# Single substitutions in a minibinder against a GP-PDE domain-containing protein

The binder covered a surface of loops and adjoining helices, where aromatic and aliphatic side chains lay among several arginines. This surface belonged to a GP-PDE domain-containing protein from Actinomycetota, and the sequence used may represent one domain of it.

Target sequence: MKIFAHRGYSQKHPEMTRVAYQAAIEAGADGFECDVRLTKDKKVICFHDANTKRITGNYELVSRLTAQELIKKADALTLEDLLVIAIDSKKDLLIETKHPVASGGAIEKKTIDLINQYRDEIERAGIEVVIISFSYLAVRRVRRSGITAAKVIRYGLAALISRSRVVAIKMATLKRYPFLIRVIKTDRIYVWTVNSKEDLRWLKSREIFGVITDRPKRASRVLKK

The starting design was a helical minibinder of 92 residues that faced the target with its first two helices.

Starting sequence: GPSAEELDEIIEDALEALDAMIEKAFGEYFEKYLEKNSDDKDAANTFHELSLIFMRDAQIFVTHKIEGGNSAEDVLATAGKLTEKFYKSLVQ

Here is the predicted structure of the unmutated complex.
Amino acid sequence: MKIFAHRGYSQKHPEMTRVAYQAAIEAGADGFECDVRLTKDKKVICFHDANTKRITGNYELVSRLTAQELIKKADALTLEDLLVIAIDSKKDLLIETKHPVASGGAIEKKTIDLINQYRDEIERAGIEVVIISFSYLAVRRVRRSGITAAKVIRYGLAALISRSRVVAIKMATLKRYPFLIRVIKTDRIYVWTVNSKEDLRWLKSREIFGVITDRPKRASRVLKK
Amino acid sequence: GPSAEELDEIIEDALEALDAMIEKAFGEYFEKYLEKNSDDKDAANTFHELSLIFMRDAQIFVTHKIEGGNSAEDVLATAGKLTEKFYKSLVQ
Repeated sequence: MKIFAHRGYSQKHPEMTRVAYQAAIEAGADGFECDVRLTKDKKVICFHDANTKRITGNYELVSRLTAQELIKKADALTLEDLLVIAIDSKKDLLIETKHPVASGGAIEKKTIDLINQYRDEIERAGIEVVIISFSYLAVRRVRRSGITAAKVIRYGLAALISRSRVVAIKMATLKRYPFLIRVIKTDRIYVWTVNSKEDLRWLKSREIFGVITDRPKRASRVLKK
Repeated sequence: GPSAEELDEIIEDALEALDAMIEKAFGEYFEKYLEKNSDDKDAANTFHELSLIFMRDAQIFVTHKIEGGNSAEDVLATAGKLTEKFYKSLVQ
């Protein structure tokens, strides 16, 4: 079972900063997870919310700021920065594209182009890069490019109708409907967001490919015992 | 009727079209929603979450109707009307 640091070691460090991902490496994470959006200047930035209020205290739309402004104001990483960190540290990468968004599929196009630009480095590092999304359209765009895509599932009904071979399921949904592991037709399951020792132990005995956690150090200690 | 594989492909194509409709409507109503809710610090996140819930419900609707034998064209026409109604209700 692989351990993915949700926005880095976000329990202890500001999410999706260099420090958060460096701390995830030290904590024994097998990979990273990030959320991506397009900036005003059409760069792919690691940022979860559509606006900056939660991170900086000031309300500004991410789509109206340049990458440089977000780096300066929020200590944000570009996706390219994070991909280089993942390659250099030999860590897998899960990239969530946020949908719906006004710019539609431009985020997938830019993300796919970046992954293809680094194809040889990714292969030499022996790492896997996966794009995840709540949107069926986004998942289909990614699959057409030959990159592994996962459908993100928040609610149990969405899990029953999923036709995706790779899924990322909310922990609470899986606990509520544990039969989903048996009935969904999938090759690979990621579970998010798994922080408690009890939940980590619950997953350890099940066919789960990876956990997405704010607490990679705790997850390493529980899952490696 | 279609084979299980053909039905799956019809449903996947319909879900792609549905998500495109939702993204278009999202883009048309986002600024109007922010204007209506200018005093809400979380307005952008709220619009996103409501849109995600709607998308899930619409995906379930489209899937069930096509599995039940309705044409994808008719189901998508209804889904388009529901999408417009949903987003209009957020800005009224």

All structures and binding effects described here were predicted by computation rather than measured experimentally. Each mutant was made from, and compared with, the best design at that point, termed the parent.

## L34S

With L34S, the binder was predicted to bind about equally well. Leu34, in helix 1, had only grazed target Tyr59 and Leu61, and serine made no persistent contact, suggesting that the leucine contributed little. The starting design remained the parent.

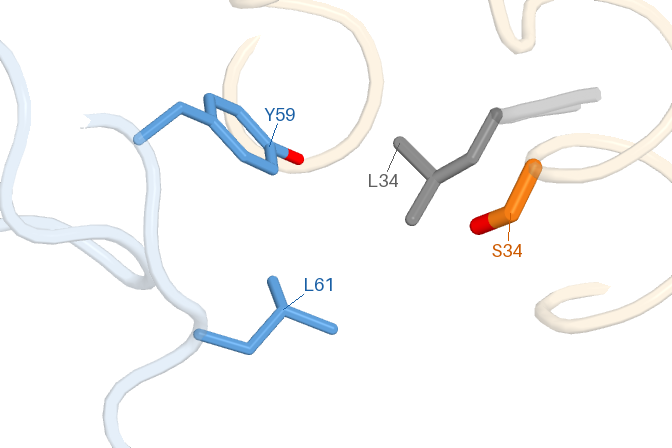
L34S is shown with the old side chain in gray, the new one in orange, and target Tyr59 and Leu61 in blue. In every panel, a dashed line is a polar contact in that particular model; the text follows the consensus of the predictions, so the two can differ.

## E23Y

Relative to the parent, E23Y weakened the predicted association. Glu23, in helix 1, had rested against target Gly104 and formed a salt bridge with target Arg141. A bulky, neutral ring could not reproduce that pairing, but the mutant could not be placed reliably on the target, so the cause remained uncertain.

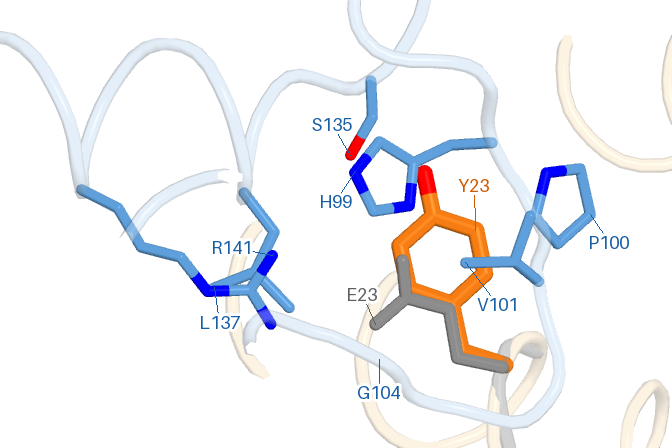
E23Y is overlaid on the parent's pose, near target His99, Pro100, Val101, Gly104 and Arg141.

## D19N

Computed binding after D19N was weaker. Asp19, in helix 1, had hydrogen-bonded to the backbone of target Tyr136 and Leu137. No dependable bound arrangement emerged for the mutant. Because asparagine is nearly the same size, the result suggested that this backbone preferred a charged carboxylate to a neutral amide.

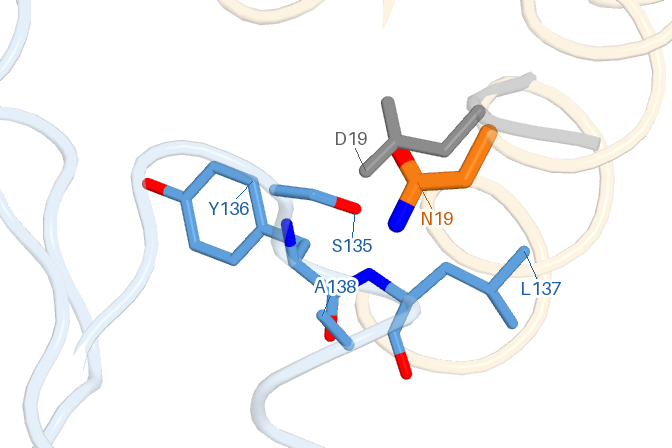
D19N is overlaid on the parent's pose, beside target Ser135, Tyr136, Leu137 and Ala138.

## E16V

With E16V, the binder was predicted to bind far better. Glu16, in helix 1, had formed a salt bridge with target Arg140. Valine still touched that arginine and also nestled against target Tyr136 and Leu137, so nonpolar packing probably suited this spot better than an ion pair. Elsewhere, binder Asp42 and Asn45 gained hydrogen bonds to target Asn51, and Asp42 met target Tyr59. This mutant became the parent.

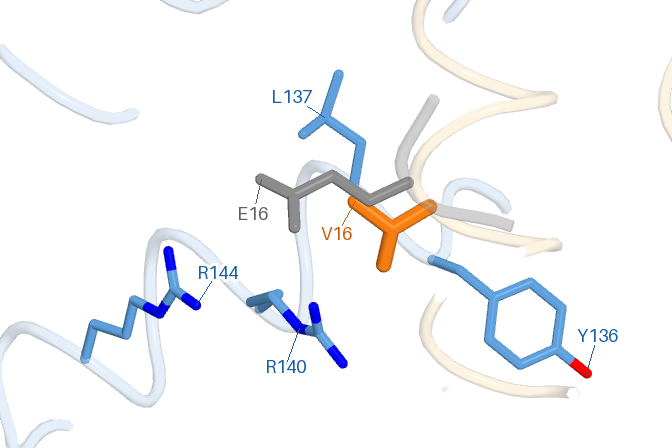
E16V is shown with target Tyr136, Leu137, Arg140 and Arg144.

## S51M

Relative to the new parent, S51M greatly weakened the modelled association. Both serine and methionine at this helix 2 position touched target Pro100, but binder Asp42 and Asn45 lost hydrogen bonds to the target's Ala50–Asn51 segment. The longer side chain may have lacked room and displaced the start of the helix.

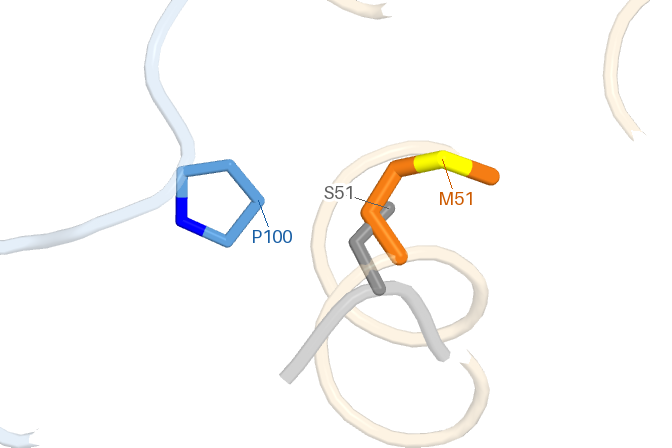
S51M is shown beside target Pro100.

## D8A

Predicted binding after D8A was about the same, and the parent was kept. In helix 1, alanine preserved contact with target Arg163 but gave up the aspartate's salt bridge, which therefore appeared dispensable. Small contact changes along binder helix 2 accompanied the substitution.

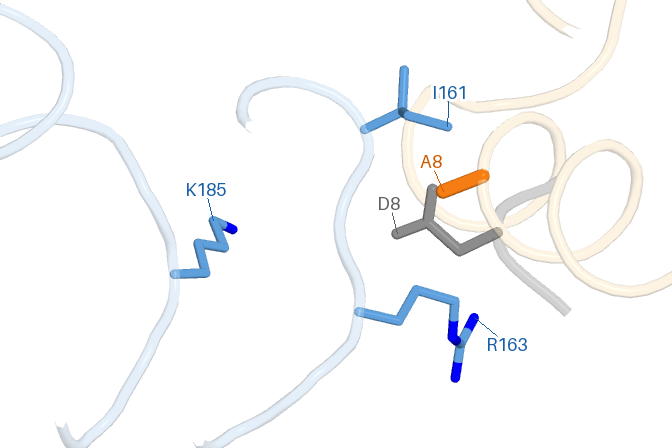
D8A is shown with target Ile161, Arg163 and Lys185.

## Y87W

With Y87W, the binder was expected to bind less well. Tyr87, in helix 3, had only brushed target Pro100, and tryptophan had no lasting target contact. Binder Asp42 and Asn45 lost hydrogen bonds to target Asn51. The larger ring may have altered the binder's own packing, although its direct contacts did not explain the result.

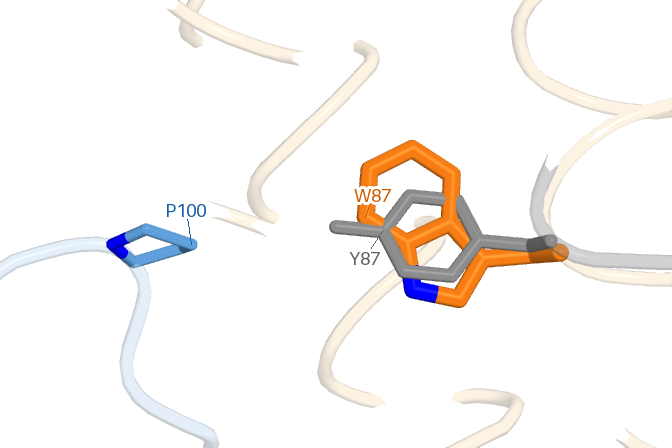
Y87W is shown with target Pro100.

## Q59L

Compared with the parent, Q59L weakened the computed association. Leucine, in helix 2, still lay against target Tyr136 but lacked the glutamine's hydrogen bond to the target Phe134 backbone. Binder Glu12 also lost its salt bridge with target Arg140, and binder Asp42 parted from target Asn51 and Tyr59. Accommodating the branched side chain may have shifted the wider interface.

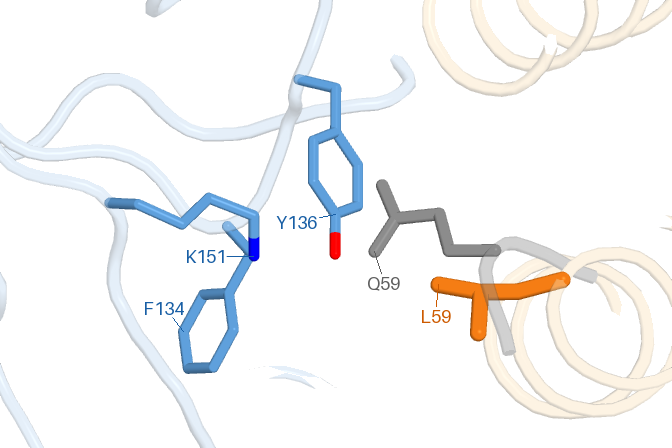
Q59L is shown with target Phe134, Tyr136 and Lys151.

## F26K

Modelled binding after F26K was far weaker. Phe26, in helix 1, had covered target Pro100, Val101 and Ala102. The mutant's position on the target could not be established, but a flexible, charged lysine was presumably a poor replacement for an aromatic ring on this nonpolar loop.

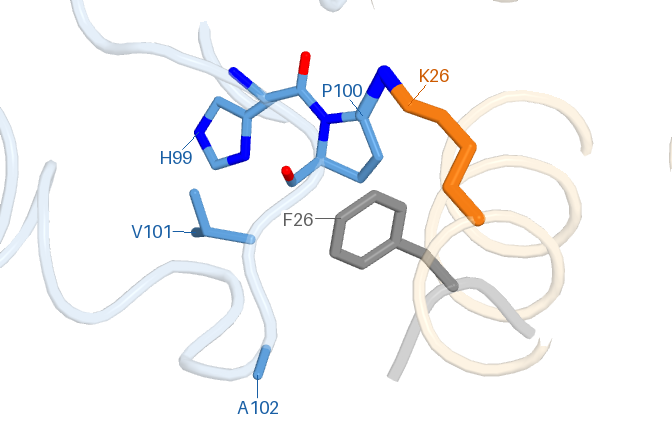
F26K is overlaid on the parent's pose, beside target His99, Pro100, Val101 and Ala102.

## N45L

With N45L, the binder was predicted to bind far worse. Asn45, early in helix 2, had hydrogen-bonded to the backbone of target Ala50 and Asn51 and to the latter's side chain. Leucine scarcely reached that asparagine, and nearby binder Asp42 exchanged its contacts for a salt bridge with target Lys53. The lost amide hydrogen bonds were the likeliest cause.

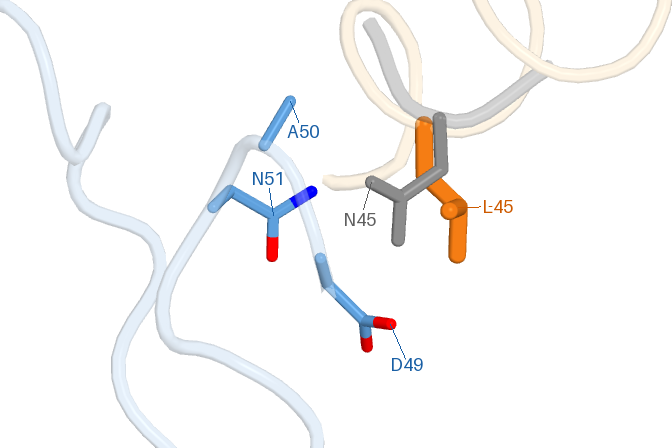
N45L is shown with target Asp49, Ala50 and Asn51.

## Q59G

Relative to the parent, Q59G left the predicted association about unchanged and was not retained. Glycine gave up the hydrogen bond to target Phe134 and the contact with target Tyr136, while binder Ile60 gained contact with target Leu157. The glutamine thus seemed dispensable, and the Q59L penalty more likely reflected an awkward fit of leucine than a missing hydrogen bond.

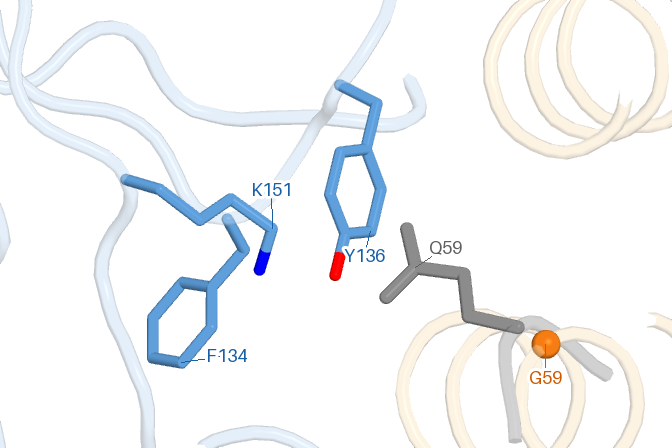
Q59G is shown with target Phe134, Tyr136 and Lys151.

## R56E

Computed binding after R56E was stronger. Arg56, in helix 2, had leaned on target Tyr155. Glutamate kept that contact, reached target Phe134 and formed a salt bridge with target Arg154. The charge reversal probably helped by giving that arginine a complementary partner. This mutant, which also carried E16V, became the parent.

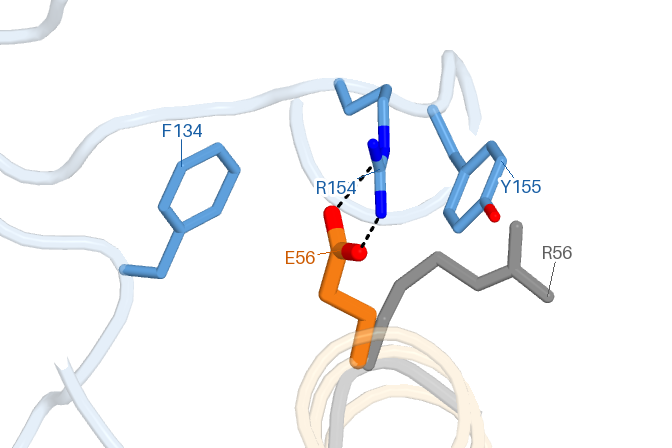
R56E is shown with target Phe134, Arg154 and Tyr155.

## H48E

With H48E, the binder was expected to bind about as well as the parent, which was kept. This helix 2 position traded contact with target Ala50 for a salt bridge with target Arg37. Binder Glu23 meanwhile lost hydrogen bonds to target His99 and Val101, possibly offsetting any gain.

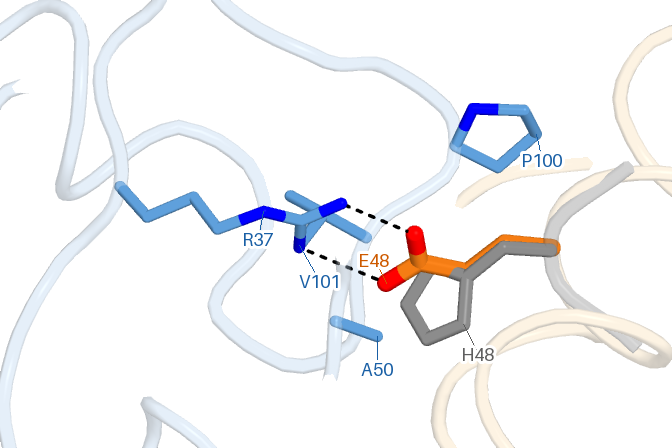
H48E is shown with target Arg37, Ala50, Pro100 and Val101.

## L15E

Against the same parent, L15E did not appreciably alter the modelled association and was not adopted. Both leucine and glutamate at this helix 1 position rested on target Tyr136, where the glutamate's methylene groups may have supplied enough nonpolar surface.

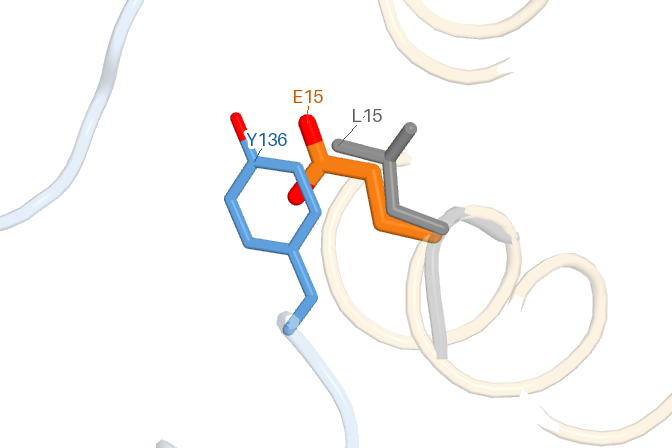
L15E is shown beside target Tyr136.

## T63A

Predicted binding after T63A was essentially the same, and the parent stood. Alanine, in helix 2, maintained the threonine's contact with target Ile161, suggesting that a methyl group sufficed.

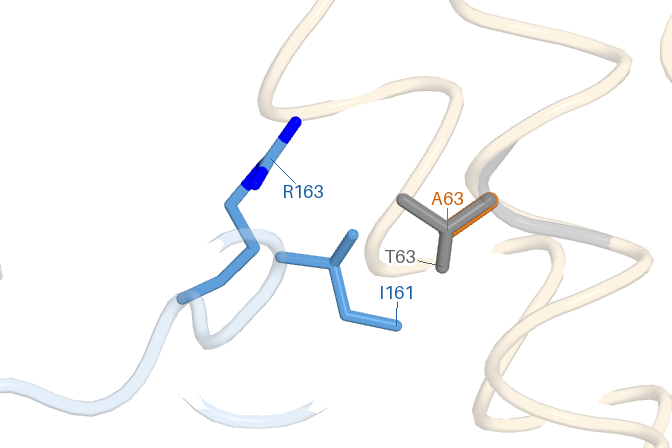
T63A is shown with target Ile161 and Arg163.

## E67M

With E67M, the binder was computed to bind about equally well. Late in helix 2, a salt bridge with target Arg163 gave way to nonpolar contact with target Ile161, perhaps an even exchange. The substitution was not carried forward.

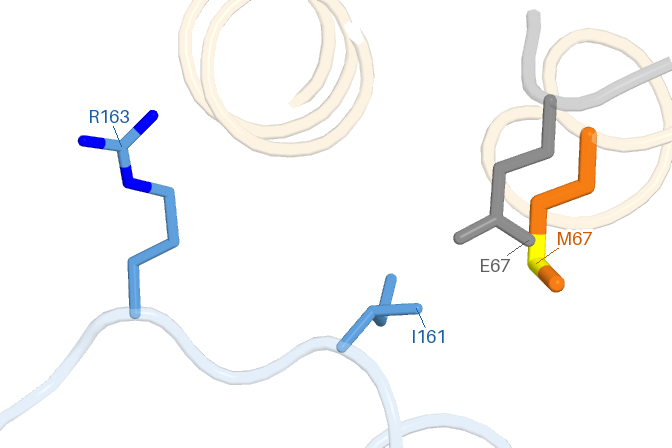
E67M is shown with target Ile161 and Arg163.

## E16V/R56E and the preferences of the target

The best design in the series carried E16V/R56E and was predicted to bind far better than the starting design, with a confidently modelled interface.

Final sequence: GPSAEELDEIIEDALVALDAMIEKAFGEYFEKYLEKNSDDKDAANTFHELSLIFMEDAQIFVTHKIEGGNSAEDVLATAGKLTEKFYKSLVQ

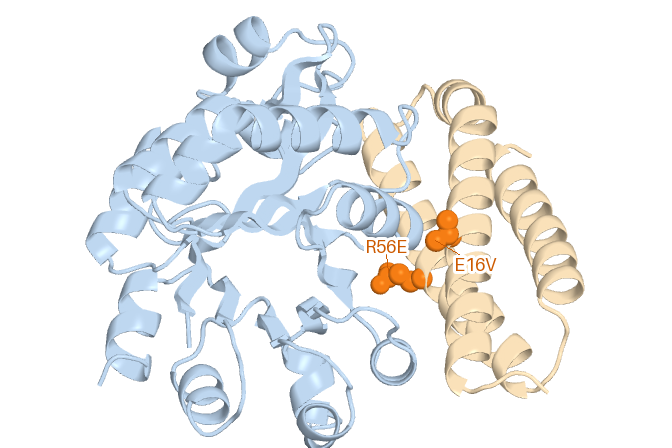
The final complex is shown with the target in pale blue, the binder in pale orange, and the E16V/R56E side chains as orange spheres.

The predictions favored a compact nonpolar side chain at binder position 16, against target Tyr136 and Leu137, and an acidic one at position 56, opposite target Arg154. They also favored keeping the binder's aromatic Phe26 on the target's Pro100–Ala102 loop, its Asn45 amide on target Ala50 and Asn51, and its small Ser51 beside target Pro100. Carboxylates were preferred at binder position 19, by the target Tyr136 backbone, and at position 23, near target His99 and Val101. Each preference rested on a comparison of only two residues.

The substitutions to avoid, according to the predictions, were above all added bulk at binder position 51, lysine at 26 and a nonpolar residue at 45, followed by asparagine at 19, tyrosine at 23, leucine at 59 and tryptophan at 87. Binder positions 8, 15, 34, 48, 63 and 67 tolerated the replacements tried, and 59 tolerated glycine. Despite the target's many arginines, gaining or losing a salt bridge was by itself a poor guide to predicted binding, and the favored side chains appeared to be those that matched the local surface in size and polarity.